The target is an archaeal carbon monoxide dehydrogenase, or possibly one domain of it: MHFEGTFTVRASSTRVWSFFLSPQEFSSAIDDPHTIEVIDADHFRGTIKAGVAFIRGTFTWSATVKERVPPERAQMAVHGSGMGSAFDIVATLSVSESAGLTTVKWAADVQMSGTIATTGARLLQGTTEKKTNAFFENARKMLEGA

The starting design is a 93-residue minibinder: SQEEIEKEAKEYVEELAEKHGVEIELIDLNLKSGSLRIKVTFPDGSAEEANLKVKEEIKEYGEDDLEEFVLEKIAEAVMKILKNYKIVKKILN

In silico complex, binder last:
Amino acid sequence: MHFEGTFTVRASSTRVWSFFLSPQEFSSAIDDPHTIEVIDADHFRGTIKAGVAFIRGTFTWSATVKERVPPERAQMAVHGSGMGSAFDIVATLSVSESAGLTTVKWAADVQMSGTIATTGARLLQGTTEKKTNAFFENARKMLEGA
Amino acid sequence: SQEEIEKEAKEYVEELAEKHGVEIELIDLNLKSGSLRIKVTFPDGSAEEANLKVKEEIKEYGEDDLEEFVLEKIAEAVMKILKNYKIVKKILN
Repeated sequence: MHFEGTFTVRASSTRVWSFFLSPQEFSSAIDDPHTIEVIDADHFRGTIKAGVAFIRGTFTWSATVKERVPPERAQMAVHGSGMGSAFDIVATLSVSESAGLTTVKWAADVQMSGTIATTGARLLQGTTEKKTNAFFENARKMLEGA
Repeated sequence: SQEEIEKEAKEYVEELAEKHGVEIELIDLNLKSGSLRIKVTFPDGSAEEANLKVKEEIKEYGEDDLEEFVLEKIAEAVMKILKNYKIVKKILN
């Protein structure tokens, strides 16, 4: 599954970059119960309590920053598993600023396998879009309210 | 609306049918009464139905959340039927 969009916020590009490249900061915009452990600058792992339909529970995940070109672009890979299921995400972002607004152009390629994949693409895509929208709305509030 | 959610439910049922190699019929979806009925027919001609009553759960949702809830219930019912079929087929073979 492929997802993409743009996120525009009234904050400096430096502030927006810091937010999205700090696991401690961007995780605050995640609504699902979770934990994060920072291993080093490019590696972190944790748990998340999430799911869809009858596949709900705790997933463990690990993340690797594959590319970092401050303050303009980054790529991250995430692998997670739980509930007889697995997911793999490759996410990218690009940051630019103009006229007091910062725009983040983002994309994510998501692969799911195991039990969760048996629910089909329609439900998985809808659930993922809903959670992605909530994440960015929370991020906007945090970036503009801080 | 009932009509929009029923359309999405029918399309989702067709996706699941194709994915799992079965026939699936959405017999009844009534958001006012909270009734949801589906029938799964396997290639060997055997069939199983699920009849769900979700009236109280429906009261808690807005339209977009209600569509997702309905699709999740369909997925849960279909996957339970598929799992039971595999178990029965394994025993008989």

The site centers on a mostly helical stretch of the target from A117 to K130, with V52, A53, F54 and R56 alongside. It offers positive charges (R56, R122, K130), nonpolar side chains such as F54 and L123, and backbone groups available for hydrogen bonds. The binder's first helix lies against target residues 118 to 123, while its third helix reaches from target F54 to K130. All structures and binding effects here come from structure prediction, so they are plausible guesses rather than measurements.

Each variant is made from, and compared with, the best design so far, called the working design. The first combines Y12L and L36V. Binder Y12, in helix 1, hydrogen-bonds to the backbone of target T119 and rests against R122 and L123, while binder L36, in strand 2, has no lasting contact. The calculation strongly disfavors the pair and cannot place the binder with confidence. Losing the tyrosine's ring and hydroxyl is the likelier cause, though the two replacements are not separated.

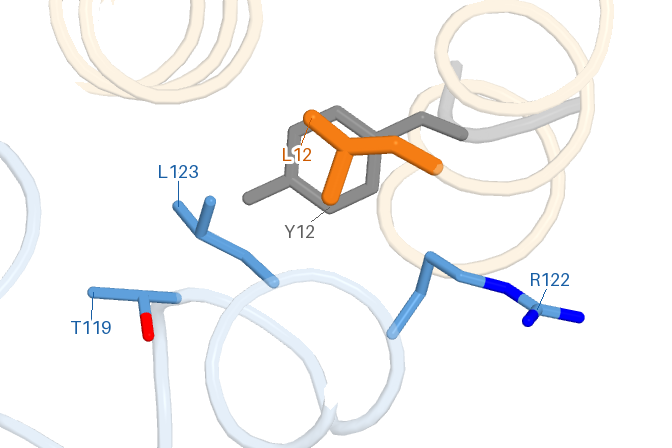
Y12L beside target T119, R122 and L123, with the old side chain in gray, the new one in orange and target residues in blue. These views use one predicted model apiece and draw its polar contacts as dashes; the text goes by what most predictions agree on, which may be fewer bonds.

Next come I5V in helix 1 and R37S in strand 2, at binder positions that do not consistently touch the target. Predicted binding is essentially unchanged. Neither new residue engages the target either, which probably explains the indifference, and the starting design stays.

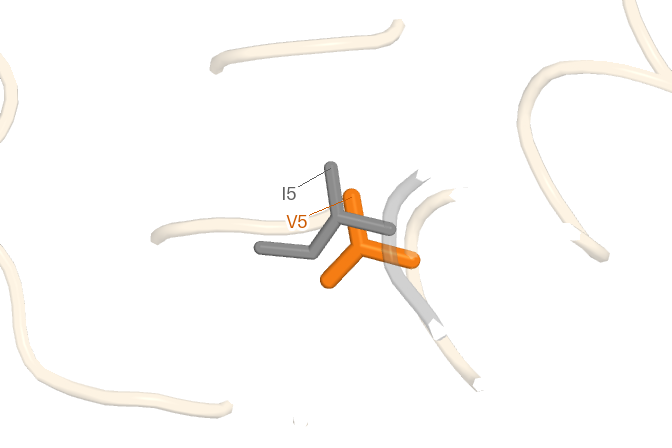
I5V, with no target residue near enough to be drawn.

K19F puts an aromatic ring in helix 1, where the lysine lies against target T118 and G120. This is expected to hurt, and it is dropped. The phenylalanine keeps T118 but loses G120, and binder E72 loses touch with target V52. A rigid ring may follow this surface less well than a flexible chain.

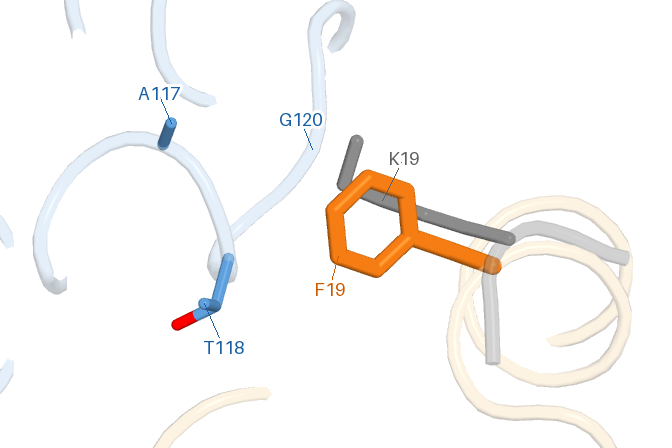
K19F with target A117, T118 and G120.

In helix 3, M79H replaces a methionine that touches target F54 and T118. Predicted binding is improved, and H79 enters the working design. The histidine contacts only F54. Its ring may suit that aromatic neighbor, but the contacts alone do not account for the gain.

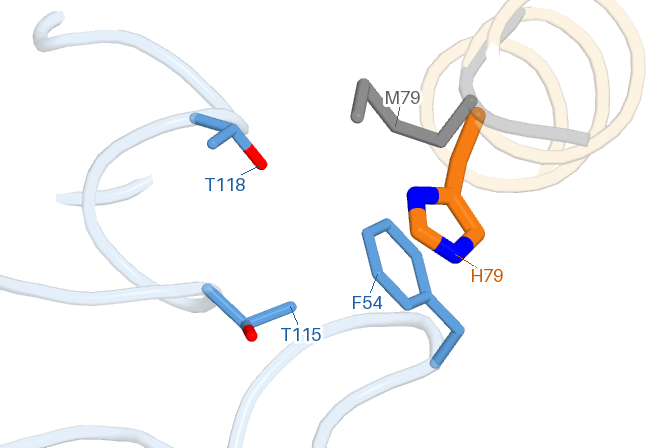
M79H with target F54, T115 and T118.

G62P changes a binder loop residue that has no regular partner on the target. It is predicted to be neutral and is not kept. The proline also stays out of the interface, and the loop apparently tolerates a stiffer backbone.

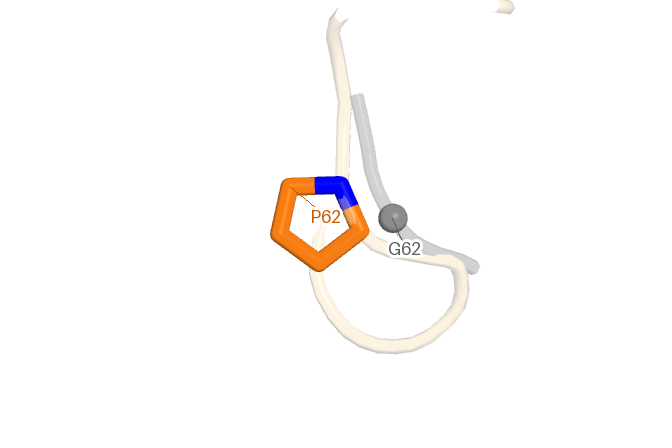
G62P, with no target residue within drawing range.

Binder E72, in helix 3, forms a salt bridge with target R56, hydrogen-bonds to the backbone of A53, and leans on A53 and L123. The replacement E72H is predicted to be severely deleterious, leaving no reliable binding arrangement. A mostly uncharged histidine is probably a poor substitute for a carboxylate that serves both an arginine and a backbone group.

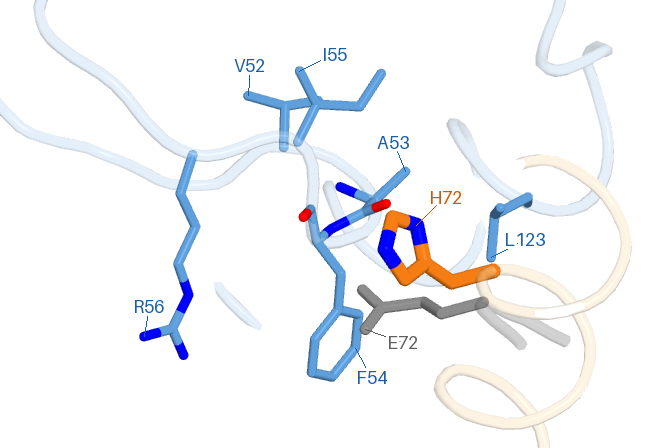
E72H with target V52, A53, F54, I55, R56 and L123.

E11D shortens a helix 1 glutamate that makes a salt bridge with target R122. The change is predicted to be harmless, but brings no gain and is left behind. The aspartate only grazes R122, suggesting that this salt bridge is dispensable, perhaps because binder E8 also pairs with that arginine.

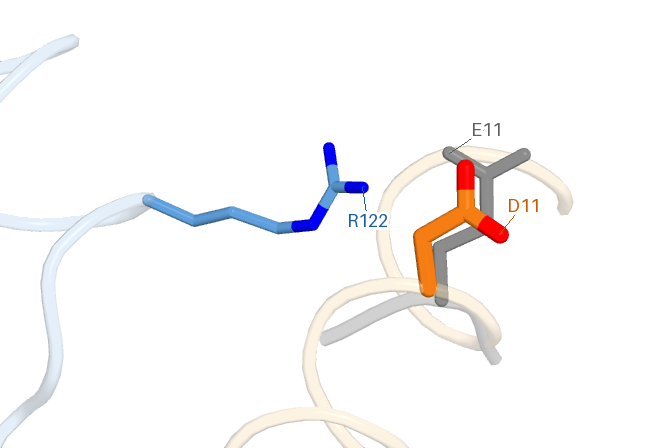
E11D next to target R122.

Y12M, made alone, replaces the tyrosine that bonds to the target's T119 backbone and sits against R122 and L123. Predicted binding is sharply reduced, and the binder's placement becomes uncertain. Methionine, like leucine, is hydrophobic but has neither a ring nor a hydroxyl, so one or both of these features seem to matter. Y12 stays.

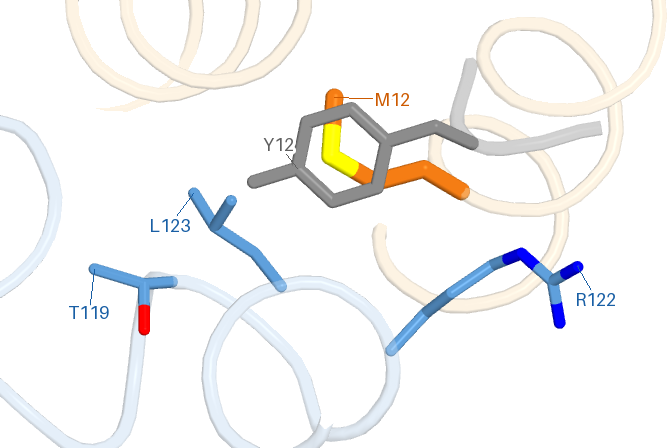
Y12M with target T119, R122 and L123.

E11L removes the charge from the glutamate paired with target R122. The calculation favors it, and L11 joins H79 in the working design. The leucine rests against R122, and binder E76 gains a contact with target A53. Arginine has a hydrocarbon stem as well as a charged tip, and covering it may be worth more here than a salt bridge. That would also fit the neutral result for aspartate.

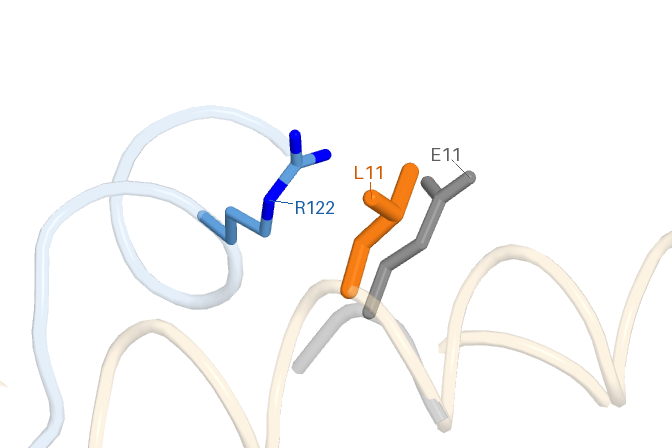
E11L next to target R122.

Another variant pairs K19M with E68L. Binder K19 touches target T118 and G120, while binder E68, in helix 3, hydrogen-bonds to target T127 and forms a salt bridge with K130. Together the replacements are predicted to be beneficial, and both are carried forward. M19 keeps the lysine's partners, and L68 settles against target G126, T127 and K130. Burying nonpolar side chains may cost less than stripping water from charged ones, but neither replacement can be credited alone.

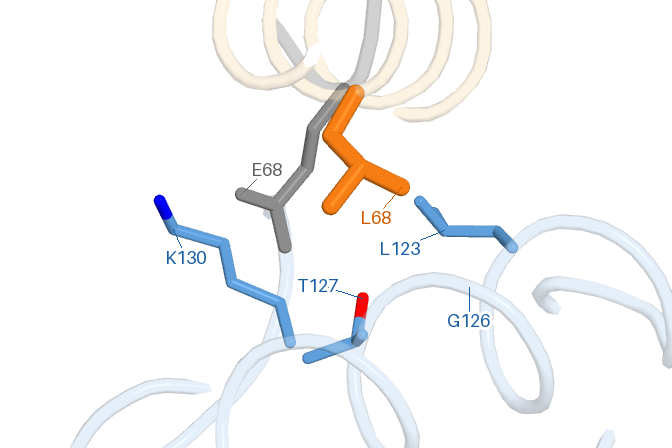
E68L with target L123, G126, T127 and K130.

L11E and L68H then put polar residues in place of two binder leucines, the first against target R122 and the second against G126, T127 and K130. The combination is predicted to be harmful, so both leucines remain. E11 regains its salt bridge to R122, binder E15 forms one too, and H68 hydrogen-bonds to T127 and touches K130, though no longer G126. The added polar bonds apparently do not repay the lost nonpolar contact. Undoing E11L could explain the decline by itself, so the histidine's share is unclear.

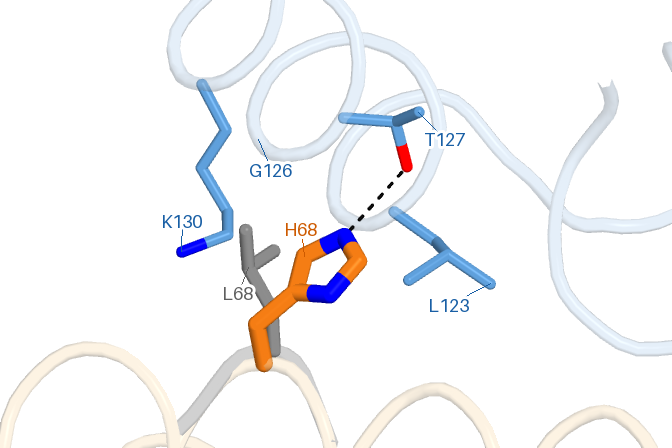
L68H with target L123, G126, T127 and K130.

M19Q swaps the methionine lying on target T118 and G120 for a polar chain of similar length. The calculation has no real preference, and M19 is retained. Glutamine keeps T118, gives up G120 and adds a hydrogen bond to the backbone of target A117, plausibly an even trade.

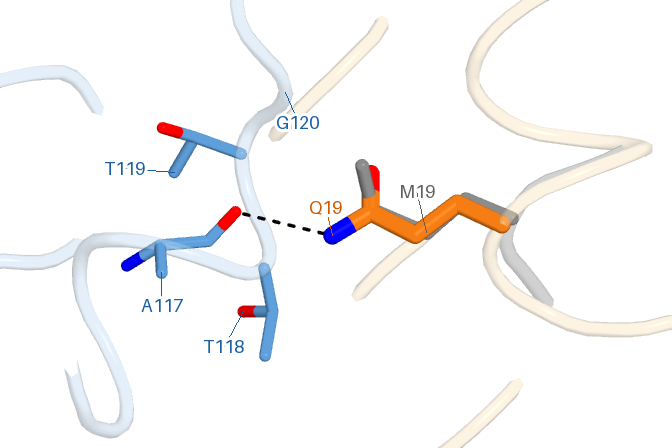
M19Q with target A117, T118, T119 and G120.

L71A trims a helix 3 leucine that only brushes target L123 in the working design. This is expected to hurt badly and is discarded. The alanine brushes L123 too, but binder E15 no longer nestles against target R122, and binder E72 loses its hydrogen bond to the A53 backbone. With losses in both helices, the leucine may be a support that holds other interface residues in position.

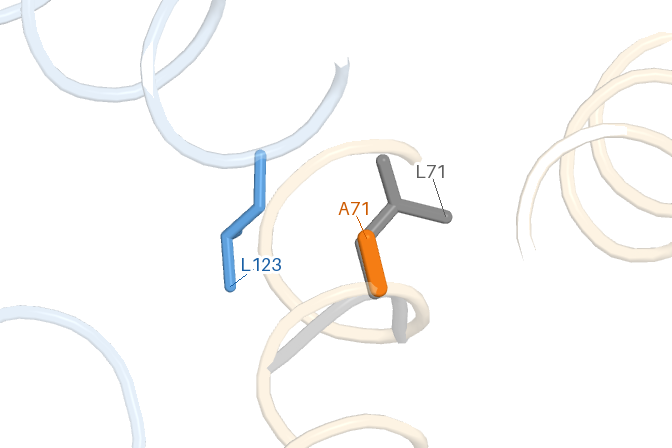
L71A near target L123.

E72P replaces the glutamate that bonds to target R56 and the A53 backbone while touching A53 and L123. Predicted binding is reduced, and E72 stays. Proline still touches A53 and L123 but makes neither polar bond. Binder L68 also loses target G126 and binder E76 loses A53, while binder E67 picks up K130. As with histidine, the missing carboxylate is a likely cause, and proline may also distort the helix. Its compact size could be why it fares less badly than histidine.

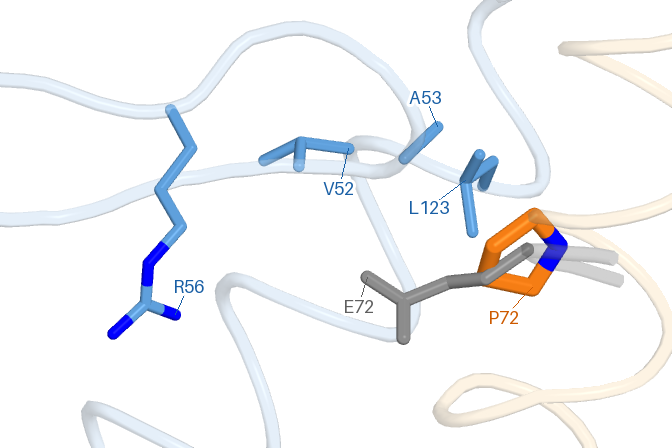
E72P with target V52, A53, R56 and L123.

L68A cuts back the leucine that covers target G126, T127 and K130. The variant is disfavored by the calculation and set aside. Alanine makes only glancing contact with target L123 and K130, which suggests that a nonpolar side chain here also needs enough bulk to reach the target helix.

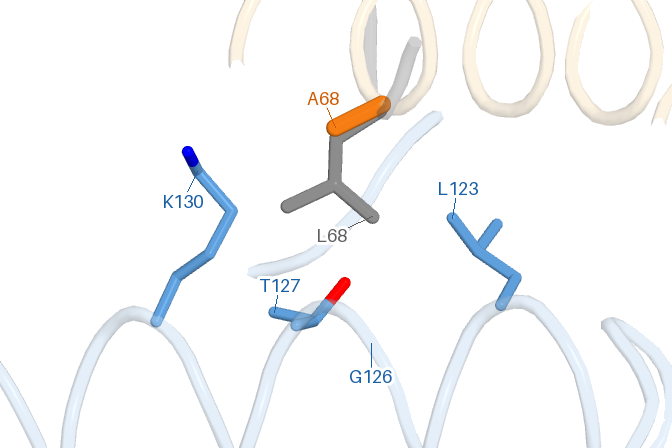
L68A with target L123, G126, T127 and K130.

Binder E15, in helix 1, fits against target G120, A121 and R122 and hydrogen-bonds to the backbone of the latter two. E15Y is predicted to be very harmful and is not adopted. No dependable complex emerges. A carboxylate is well suited to accepting bonds from backbone NH groups near the start of a helix, and a bulky tyrosine probably cannot take over that job.

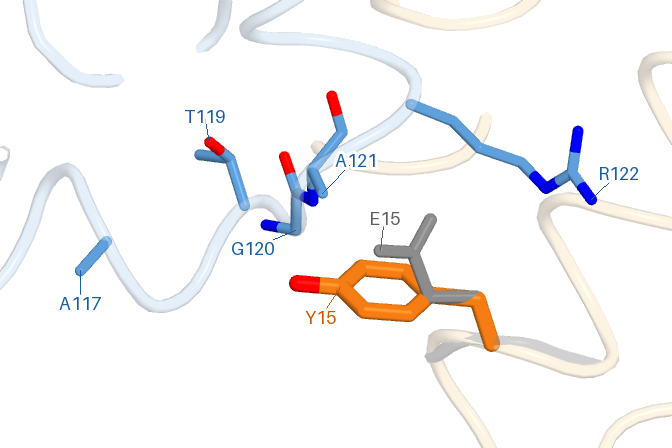
E15Y, overlaid on the earlier design's pose, with target A117, T119, G120, A121 and R122.

The best design overall carries E11L, K19M, E68L and M79H: SQEEIEKEAKLYVEELAEMHGVEIELIDLNLKSGSLRIKVTFPDGSAEEANLKVKEEIKEYGEDDLELFVLEKIAEAVHKILKNYKIVKKILN

Its predicted binding is greatly improved over the start, and its interface is modelled with confidence.

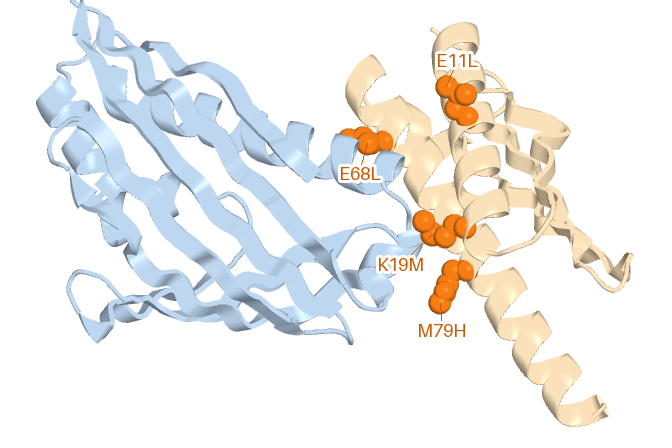
The whole final complex, with the target in pale blue, the binder in pale orange and the side chains that differ from the start as orange spheres.

Against this target, the predictions favor a binder that keeps hydrogen bonds to the target's backbone: a tyrosine at 12 for T119, a glutamate at 15 for A121 and R122, and a glutamate at 72 for A53, where it also pairs with R56. They favor leucine at 71 as well, probably as structural support. Binder E8, H20, D65 and E76 also contact the target, but their importance is untested.

Around these anchors, the calculation prefers mostly uncharged side chains: leucine at 11 against target R122, histidine at 79 against F54, and a leucine-sized group at 68 against G126, T127 and K130. At 19, a flexible methionine or glutamine serves about equally well beside target T118. The predictions argue against aromatic rings at 15 and 19, aliphatic replacements at 12, alanine at 68 or 71, and losing the carboxylate at 72. They also caution against meeting every positive charge with another acid, since nonpolar contact along an arginine can be favored over an extra salt bridge.